Engineer: The target is an excisionase family DNA-binding protein from Nocardia.

Its sequence is: MTTNADDAMRRLITEPTVSVEDTARLLGIGRSTVYAAVKSGEMPSIRVRSRVRIPSNWVRHMLLLGGDLELSVIE

The starting antibody Fv is: VH: EVQLLESGGGLVQPGGSLRLSCAASGFTLSDYIMAWVRQAPGKGLEWVSRILPRPNFTHYADSVKGRFTISRDNSKNTLYLQMNSLRAEDTAVYYCAGPGFDYDPSTGRDRPVELGHWGQGTLVTVSS VL: DIQMTQSPSSLSASVGDRVTITCRASQSVSSYLAWYQQKPGKAPKLLIYKASNLFTGVPSRFSGSGSGTEFSLTISGLQPDDFATYYCQQLLSLPHTFGQGTKVEIK

The predicted pose of the binder on its target:
Amino acid sequence: MTTNADDAMRRLITEPTVSVEDTARLLGIGRSTVYAAVKSGEMPSIRVRSRVRIPSNWVRHMLLLGGDLELSVIE
Amino acid sequence: EVQLLESGGGLVQPGGSLRLSCAASGFTLSDYIMAWVRQAPGKGLEWVSRILPRPNFTHYADSVKGRFTISRDNSKNTLYLQMNSLRAEDTAVYYCAGPGFDYDPSTGRDRPVELGHWGQGTLVTVSS
Amino acid sequence: DIQMTQSPSSLSASVGDRVTITCRASQSVSSYLAWYQQKPGKAPKLLIYKASNLFTGVPSRFSGSGSGTEFSLTISGLQPDDFATYYCQQLLSLPHTFGQGTKVEIK
């Protein structure tokens, strides 16, 4: 049985960007804090269509998951 | 060599305050997740707080939220835990924990692992 | 909060025995689980990270397995140095909760 945190982590490992909601869950902060950090430049972002996305490699680095990039979900 | 050295523990009355320090050497503290974990006498481990490499991202156990503040001083390579409004149930040994470095001899590089290195702990006693 | 339940709470074993300690999570933690050893009066020491990775310097008689909600720490050929309390910790979701511990005692 997967959880919202498990699903967010899986997307972090497999996708090049993550949503604001996933970032908030993964970092343990509110969505408003994510937007504030993007606005201030403390957190990188890109626009995909009209949505703000956070580079997954940045979030992985913050969480000490850099080595996990080599492990991909394909394993 | 990675070292973490806690200090600042002691006896304090309920409602009082203490500031714990954790001096780090052998790595740059501001580059890694740091945490405080406590252990009440005769009890198990309880996660208390962590700070991400950016100091504005801090997290707390519900039991201490609003009373404890984790911070770091990058110029001193030191982690802090400010403890206010102390209660008897806060009595514990407080451990500072940071990265452990998992050496890979095939690459010659270390991989940082969350909570892989712990200090010796400092005792906080909250009693009348 | 994700609750971590270890079993047994304690066990007695002899040198040379194979010992298995389990850790059950109330929700999936994927593979984001660590095992620690703690001796009286000492800080915990990391043994296993990410469920199955042996941390540097830890003897190969220690191994970890599992994913999702059920995890095991196995000591193959118990040594005198292994009599200690063992804790699991999940690192997927805040707060990063610990199990209540398993004390391994000499028989």

Analyst: All structures and binding effects here are computed estimates, with no experiment behind them.

Engineer: Numbering sequentially along each chain, what does heavy-chain L52->V in CDR-H2 do?

Analyst: The variant scores far below the starting design, which stays the reference. Leucine rests against target L27, whereas valine yields no reliable pose. Valine is shorter and branches next to the backbone, so it may fit this hydrophobic spot poorly.

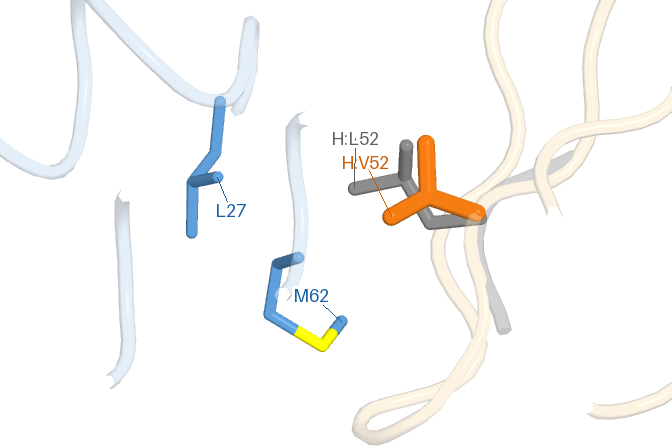
Heavy-chain L52->V is overlaid on the earlier pose near target L27 and M62, with the old side chain gray, the new one orange and target residues blue. These views use one predicted model apiece and draw its polar contacts as dashes; the description keeps to bonds found in a majority of the models.

Engineer: What about light-chain S93->Y in CDR-L3?

Analyst: It underperforms badly in silico. Serine only grazes target A5, and with tyrosine the complex cannot be placed with confidence. There may be too little room for a ring beside the target's N-terminal segment.

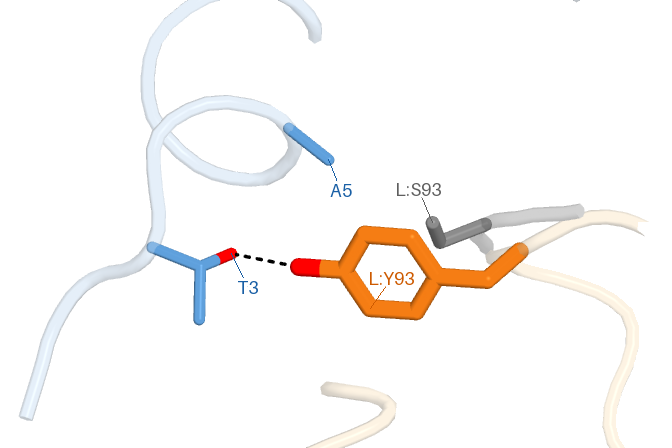
Light-chain S93->Y is shown with target T3 and A5.

Engineer: And heavy-chain S30->D in CDR-H1?

Analyst: This is a better predicted binder and becomes the reference. Neither serine nor aspartate touches the target consistently, so the contacts don't explain the gain. The added negative charge might act at a distance or influence the loop's shape.

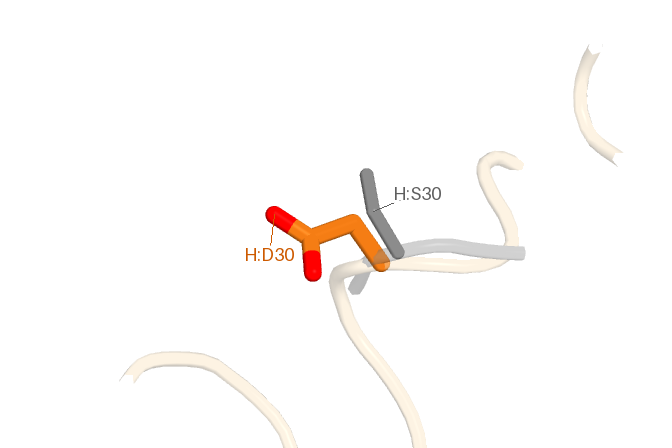
Heavy-chain S30->D is shown, with no target residue near enough to draw.

Engineer: With D30 in place, how does heavy-chain P55->A in CDR-H2 fare?

Analyst: It scores far below the reference. Proline lies against target E42 and W58, while alanine keeps only E42. The pose moves: heavy-chain F57 trades target L27 for M62, and heavy-chain R50 gains a hydrogen bond to the target L27 backbone. Proline's ring probably both supplies packing surface and holds the loop in shape.

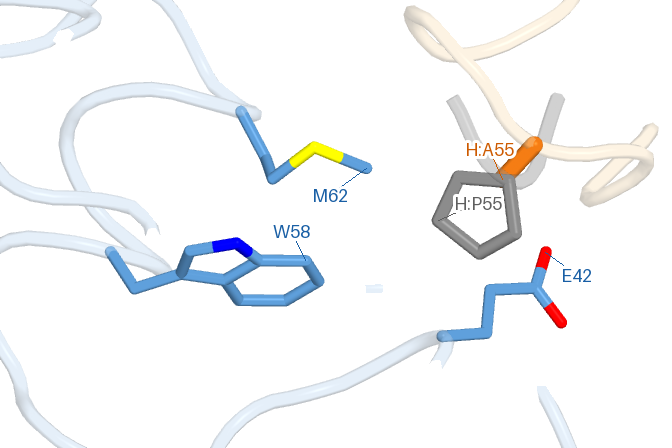
Heavy-chain P55->A is shown with target E42, W58 and M62.

Engineer: Suppose heavy-chain H59->L in CDR-H2 comes together with light-chain L92->I and L94->G in CDR-L3.

Analyst: The combination underperforms in silico. Heavy-chain H59 hydrogen-bonds to the backbone of target L27 and G28; leucine still touches G28, but its side chain cannot form those bonds. Light-chain I92 keeps leucine's contacts with target A5, D6 and M9, and light-chain G94 gives up a faint touch on target G28. Elsewhere, heavy-chain R50 bonds to the target L27 backbone and light-chain S28 packs against target D6. The lost histidine bonds are a plausible cause, but no replacement can be singled out.

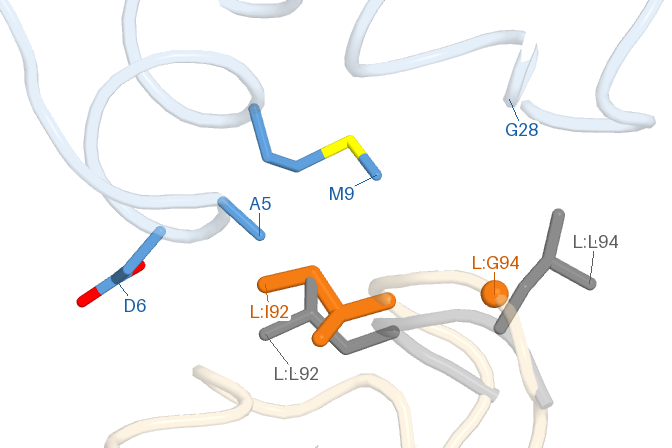
Light-chain L92->I and L94->G are shown with target A5, D6, M9 and G28.

Engineer: What happens with heavy-chain L52->Y?

Analyst: That makes a poorer predicted binder. In this reference, leucine contacts both target L27 and M62. Tyrosine keeps both and adds a hydrogen bond to the L27 backbone, but the pose shifts and heavy-chain F57 loses target L27. The extra bond apparently does not repay the cost of accommodating the ring.

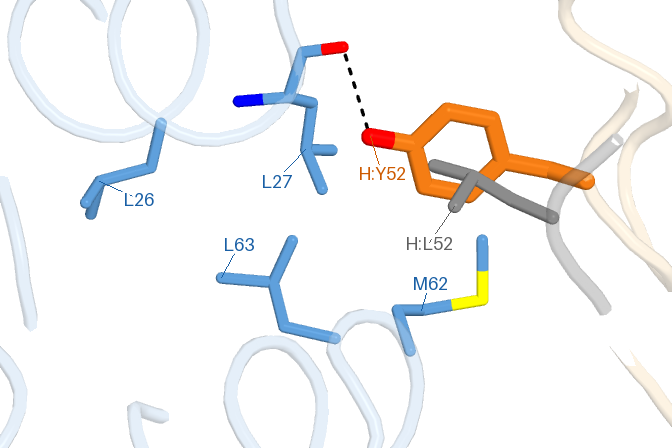
Heavy-chain L52->Y is shown with target L26, L27, M62 and L63.

Engineer: How about light-chain Y32->V in CDR-L1?

Analyst: It scores below the reference. Both side chains meet target M9, though the smaller valine probably covers less of it. Heavy-chain F57 also loses target L27. The variant is not rescued by new hydrogen bonds from heavy-chain R50 and light-chain K50 to the backbone of target L27 and L65 respectively, or by light-chain S28 packing against target D6.

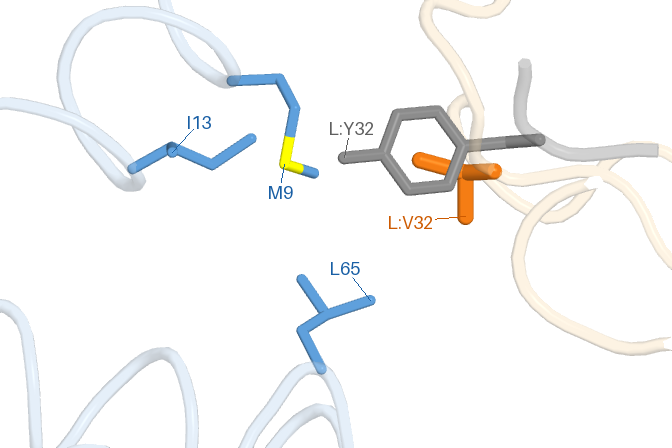
Light-chain Y32->V is shown with target M9, I13 and L65.

Engineer: And light-chain L92->M by itself?

Analyst: The result is a poorer predicted binder. Leucine spans target A5, D6 and M9 at the N-terminal helix. Methionine drops A5, and the hydrogen bond from light-chain S28 to target D6 disappears too. Both residues are hydrophobic, so leucine's compact, branched shape seems to matter.

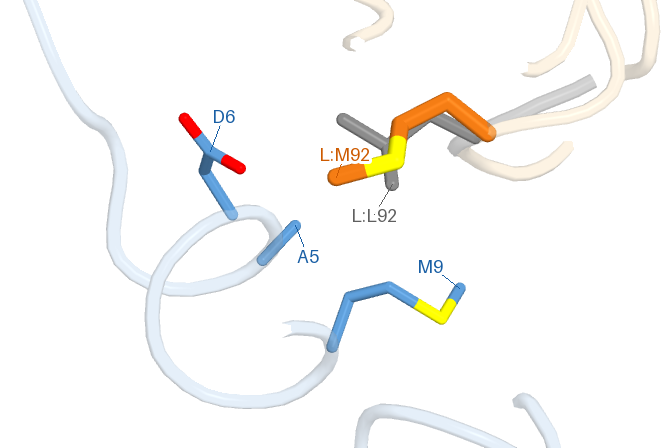
Light-chain L92->M is shown with target A5, D6 and M9.

Engineer: What does heavy-chain R54->Y in CDR-H2 do?

Analyst: It underperforms the reference in silico. Arginine brushes target W58 and M62, and tyrosine brushes only M62. Such faint contacts explain little, though arginine's charge or flexibility may suit this edge of the interface.

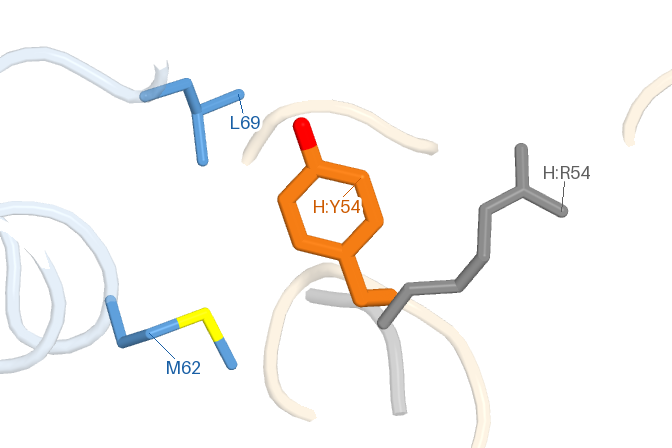
Heavy-chain R54->Y is shown with target M62 and L69.

Engineer: How does heavy-chain L52->I compare?

Analyst: It scores far below the reference. Leucine's packing against target L27 and M62 gives way to a complex with no dependable pose. Isoleucine is the same size as leucine but, like valine, branches at the beta carbon. That suggests early branching is the main problem here, with tyrosine's bulk a lesser one.

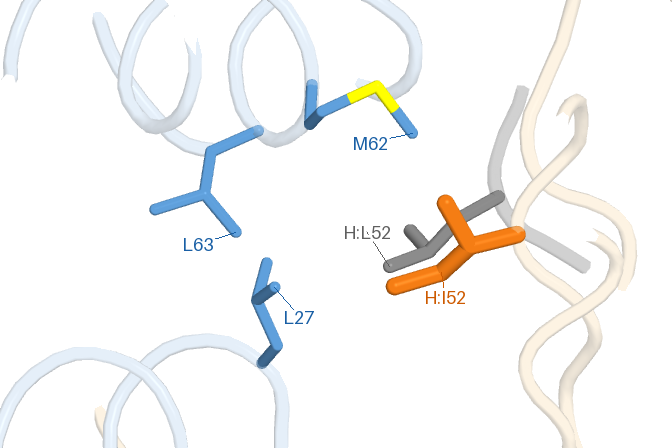
Heavy-chain L52->I is shown with target L27, M62 and L63.

Engineer: What about heavy-chain R109->Y in CDR-H3?

Analyst: This is a much poorer predicted binder. Arginine forms a salt bridge with target E70 and leans on target V73 in the C-terminal tail. Tyrosine leaves the pose uncertain, perhaps because a neutral ring cannot replace that charge pairing.

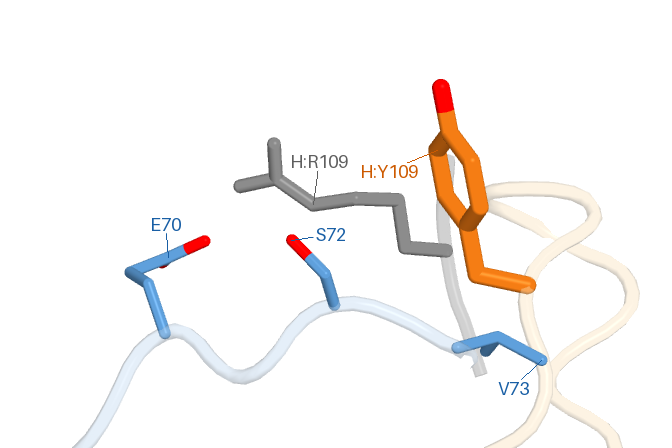
Heavy-chain R109->Y is shown with target E70, S72 and V73.

Engineer: And heavy-chain Y32->L in CDR-H1?

Analyst: The variant underperforms in silico. Tyrosine packs against target I74, while leucine merely skims target L65. The pose shifts, with heavy-chain I33 exchanging target L64 for G66 and heavy-chain P112 picking up target L65 and G67. The aromatic ring may help seat the target's C-terminal stretch.

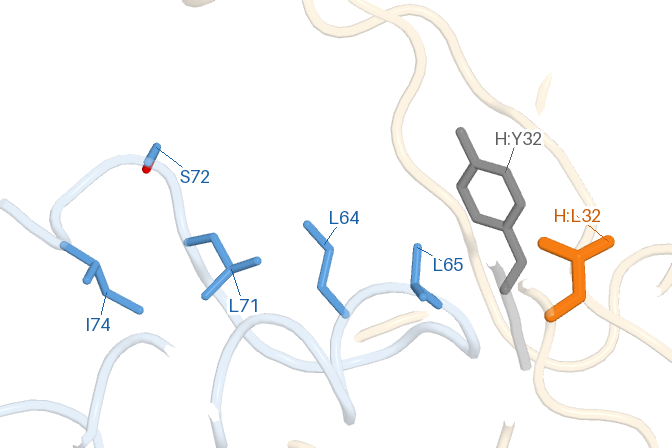
Heavy-chain Y32->L is shown with target L64, L65, L71, S72 and I74.

Engineer: What comes of heavy-chain E114->I in CDR-H3?

Analyst: It scores far below the reference. Glutamate lightly touches target L63 and L64, but isoleucine holds no steady contact, despite those hydrophobic neighbors. The pose changes, and heavy-chain R50 gains its bond to the target L27 backbone. This position may need a longer side chain with a polar tip.

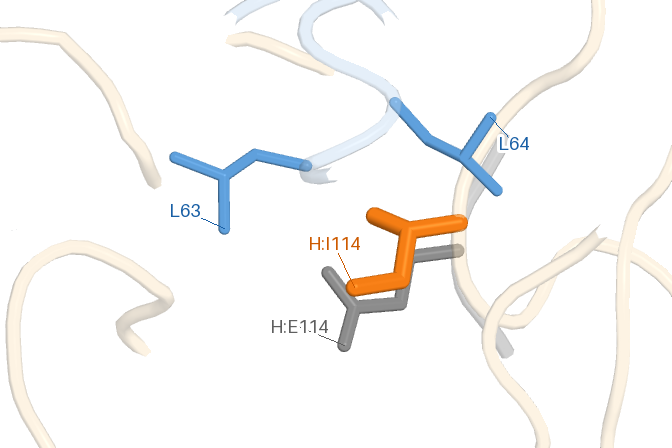
Heavy-chain E114->I is shown with target L63 and L64.

Engineer: How does heavy-chain I33->L in CDR-H1 fare?

Analyst: It outperforms the reference in silico and takes its place. Isoleucine contacts target L63 and L64, and leucine here contacts only L64. The gains lie elsewhere: heavy-chain F57 reaches target M62, and light-chain K50 packs against target D68 and forms a salt bridge with it. Moving the branch away from the backbone may let the surrounding loops settle better.

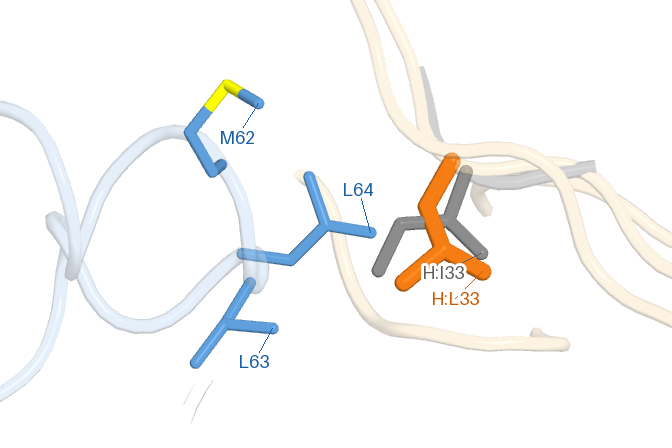
Heavy-chain I33->L is shown with target M62, L63 and L64.

Engineer: With heavy-chain D30 and L33 carried forward, what about light-chain L92->R?

Analyst: The variant is a far poorer predicted binder. Leucine's contacts with target A5, D6 and M9 are replaced by no trustworthy pose at all. Although target D6 offers an opposite charge, a long, charged side chain probably suits the nonpolar A5 and M9 surface badly.

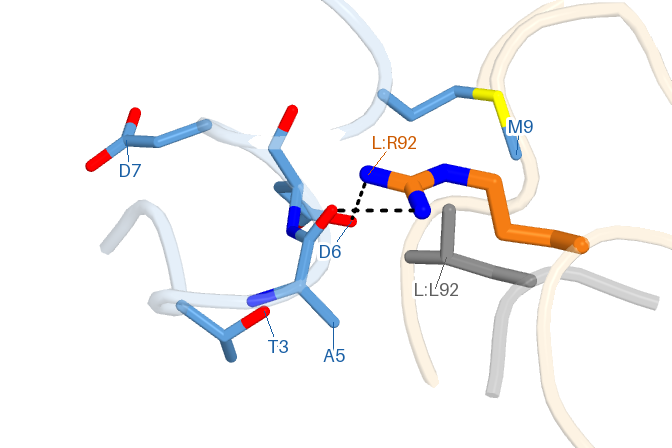
Light-chain L92->R is shown with target T3, A5, D6, D7 and M9.

Engineer: Suppose heavy-chain E114->Q is combined with light-chain Y32->I and, in CDR-L2, light-chain F55->Y.

Analyst: Together they score above the reference, and all are kept. Heavy-chain E114 only packs against target L64 in that reference. Glutamine retains this, hydrogen-bonds to the target L63 backbone and makes a backbone-to-backbone bond with L64. Its amide can donate a hydrogen bond to a carbonyl, which charged glutamate cannot. Light-chain I32 preserves tyrosine's contacts with target M9 and L65, and neither residue at light-chain 55 has a lasting contact.

Heavy-chain Y32, P99 and R111 gain target H61, L64 and G66 respectively. Meanwhile, heavy-chain P55 loses target W58, heavy-chain F57 loses target L27, and light-chain K50 stops packing against target D68. Glutamine is an appealing explanation, but its share cannot be separated from the others.

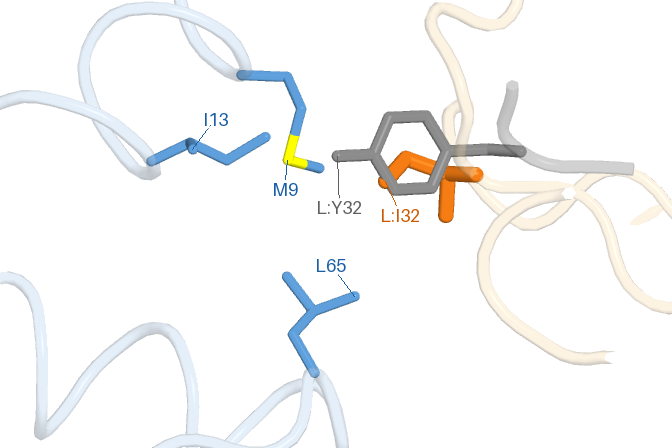
Light-chain Y32->I is shown with target M9, I13 and L65.

Engineer: Which design comes out best overall?

Analyst: That last variant, with heavy-chain S30->D, I33->L and E114->Q plus light-chain Y32->I and F55->Y. It is a far better predicted binder than the start, and its modeled interface is confident.

Its sequence is: VH: EVQLLESGGGLVQPGGSLRLSCAASGFTLDDYLMAWVRQAPGKGLEWVSRILPRPNFTHYADSVKGRFTISRDNSKNTLYLQMNSLRAEDTAVYYCAGPGFDYDPSTGRDRPVQLGHWGQGTLVTVSS VL: DIQMTQSPSSLSASVGDRVTITCRASQSVSSILAWYQQKPGKAPKLLIYKASNLYTGVPSRFSGSGSGTEFSLTISGLQPDDFATYYCQQLLSLPHTFGQGTKVEIK

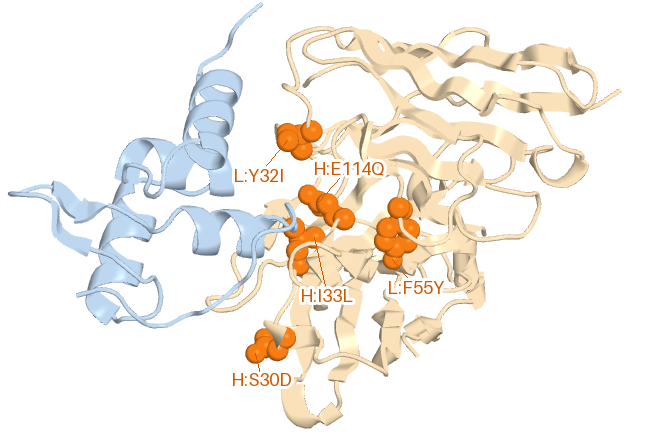
The whole final complex has the target in pale blue, the binder in pale orange and the side chains that differ from the start as orange spheres.

Engineer: So what does this target want from a binder?

Analyst: The predictions favor well-fitted hydrophobic packing, bordered by hydrogen bonds to the target's backbone. Around target L27 and M62, they favor leucine at heavy-chain 52, with heavy-chain P55 against target E42 and heavy-chain F57 over target I29, T33 and M43. Polar heavy-chain R50 and H59 engage the backbone at target L27 and G28.

Along target H61 to G66, the favored set is aromatic heavy-chain Y32, leucine at heavy-chain 33 and a polar residue at heavy-chain 114. At the N-terminal helix, it is light-chain L92 against target A5 and M9, light-chain S28 bonding to target D6, and a sizable hydrophobic residue at light-chain 32. Glutamine at heavy-chain 114 and isoleucine at light-chain 32 are supported only in combination. Heavy-chain D30 and R109 are also preferred, though neither has a steady contact in the final model.

The predictions argue against beta-branched or aromatic residues at heavy-chain 52, alanine at heavy-chain 55, tyrosine at heavy-chain 54 or 109, and isoleucine at heavy-chain 114. They also disfavor light-chain V32, M92, R92 and Y93. An extra hydrogen bond does not appear to make up for a side chain that fits poorly.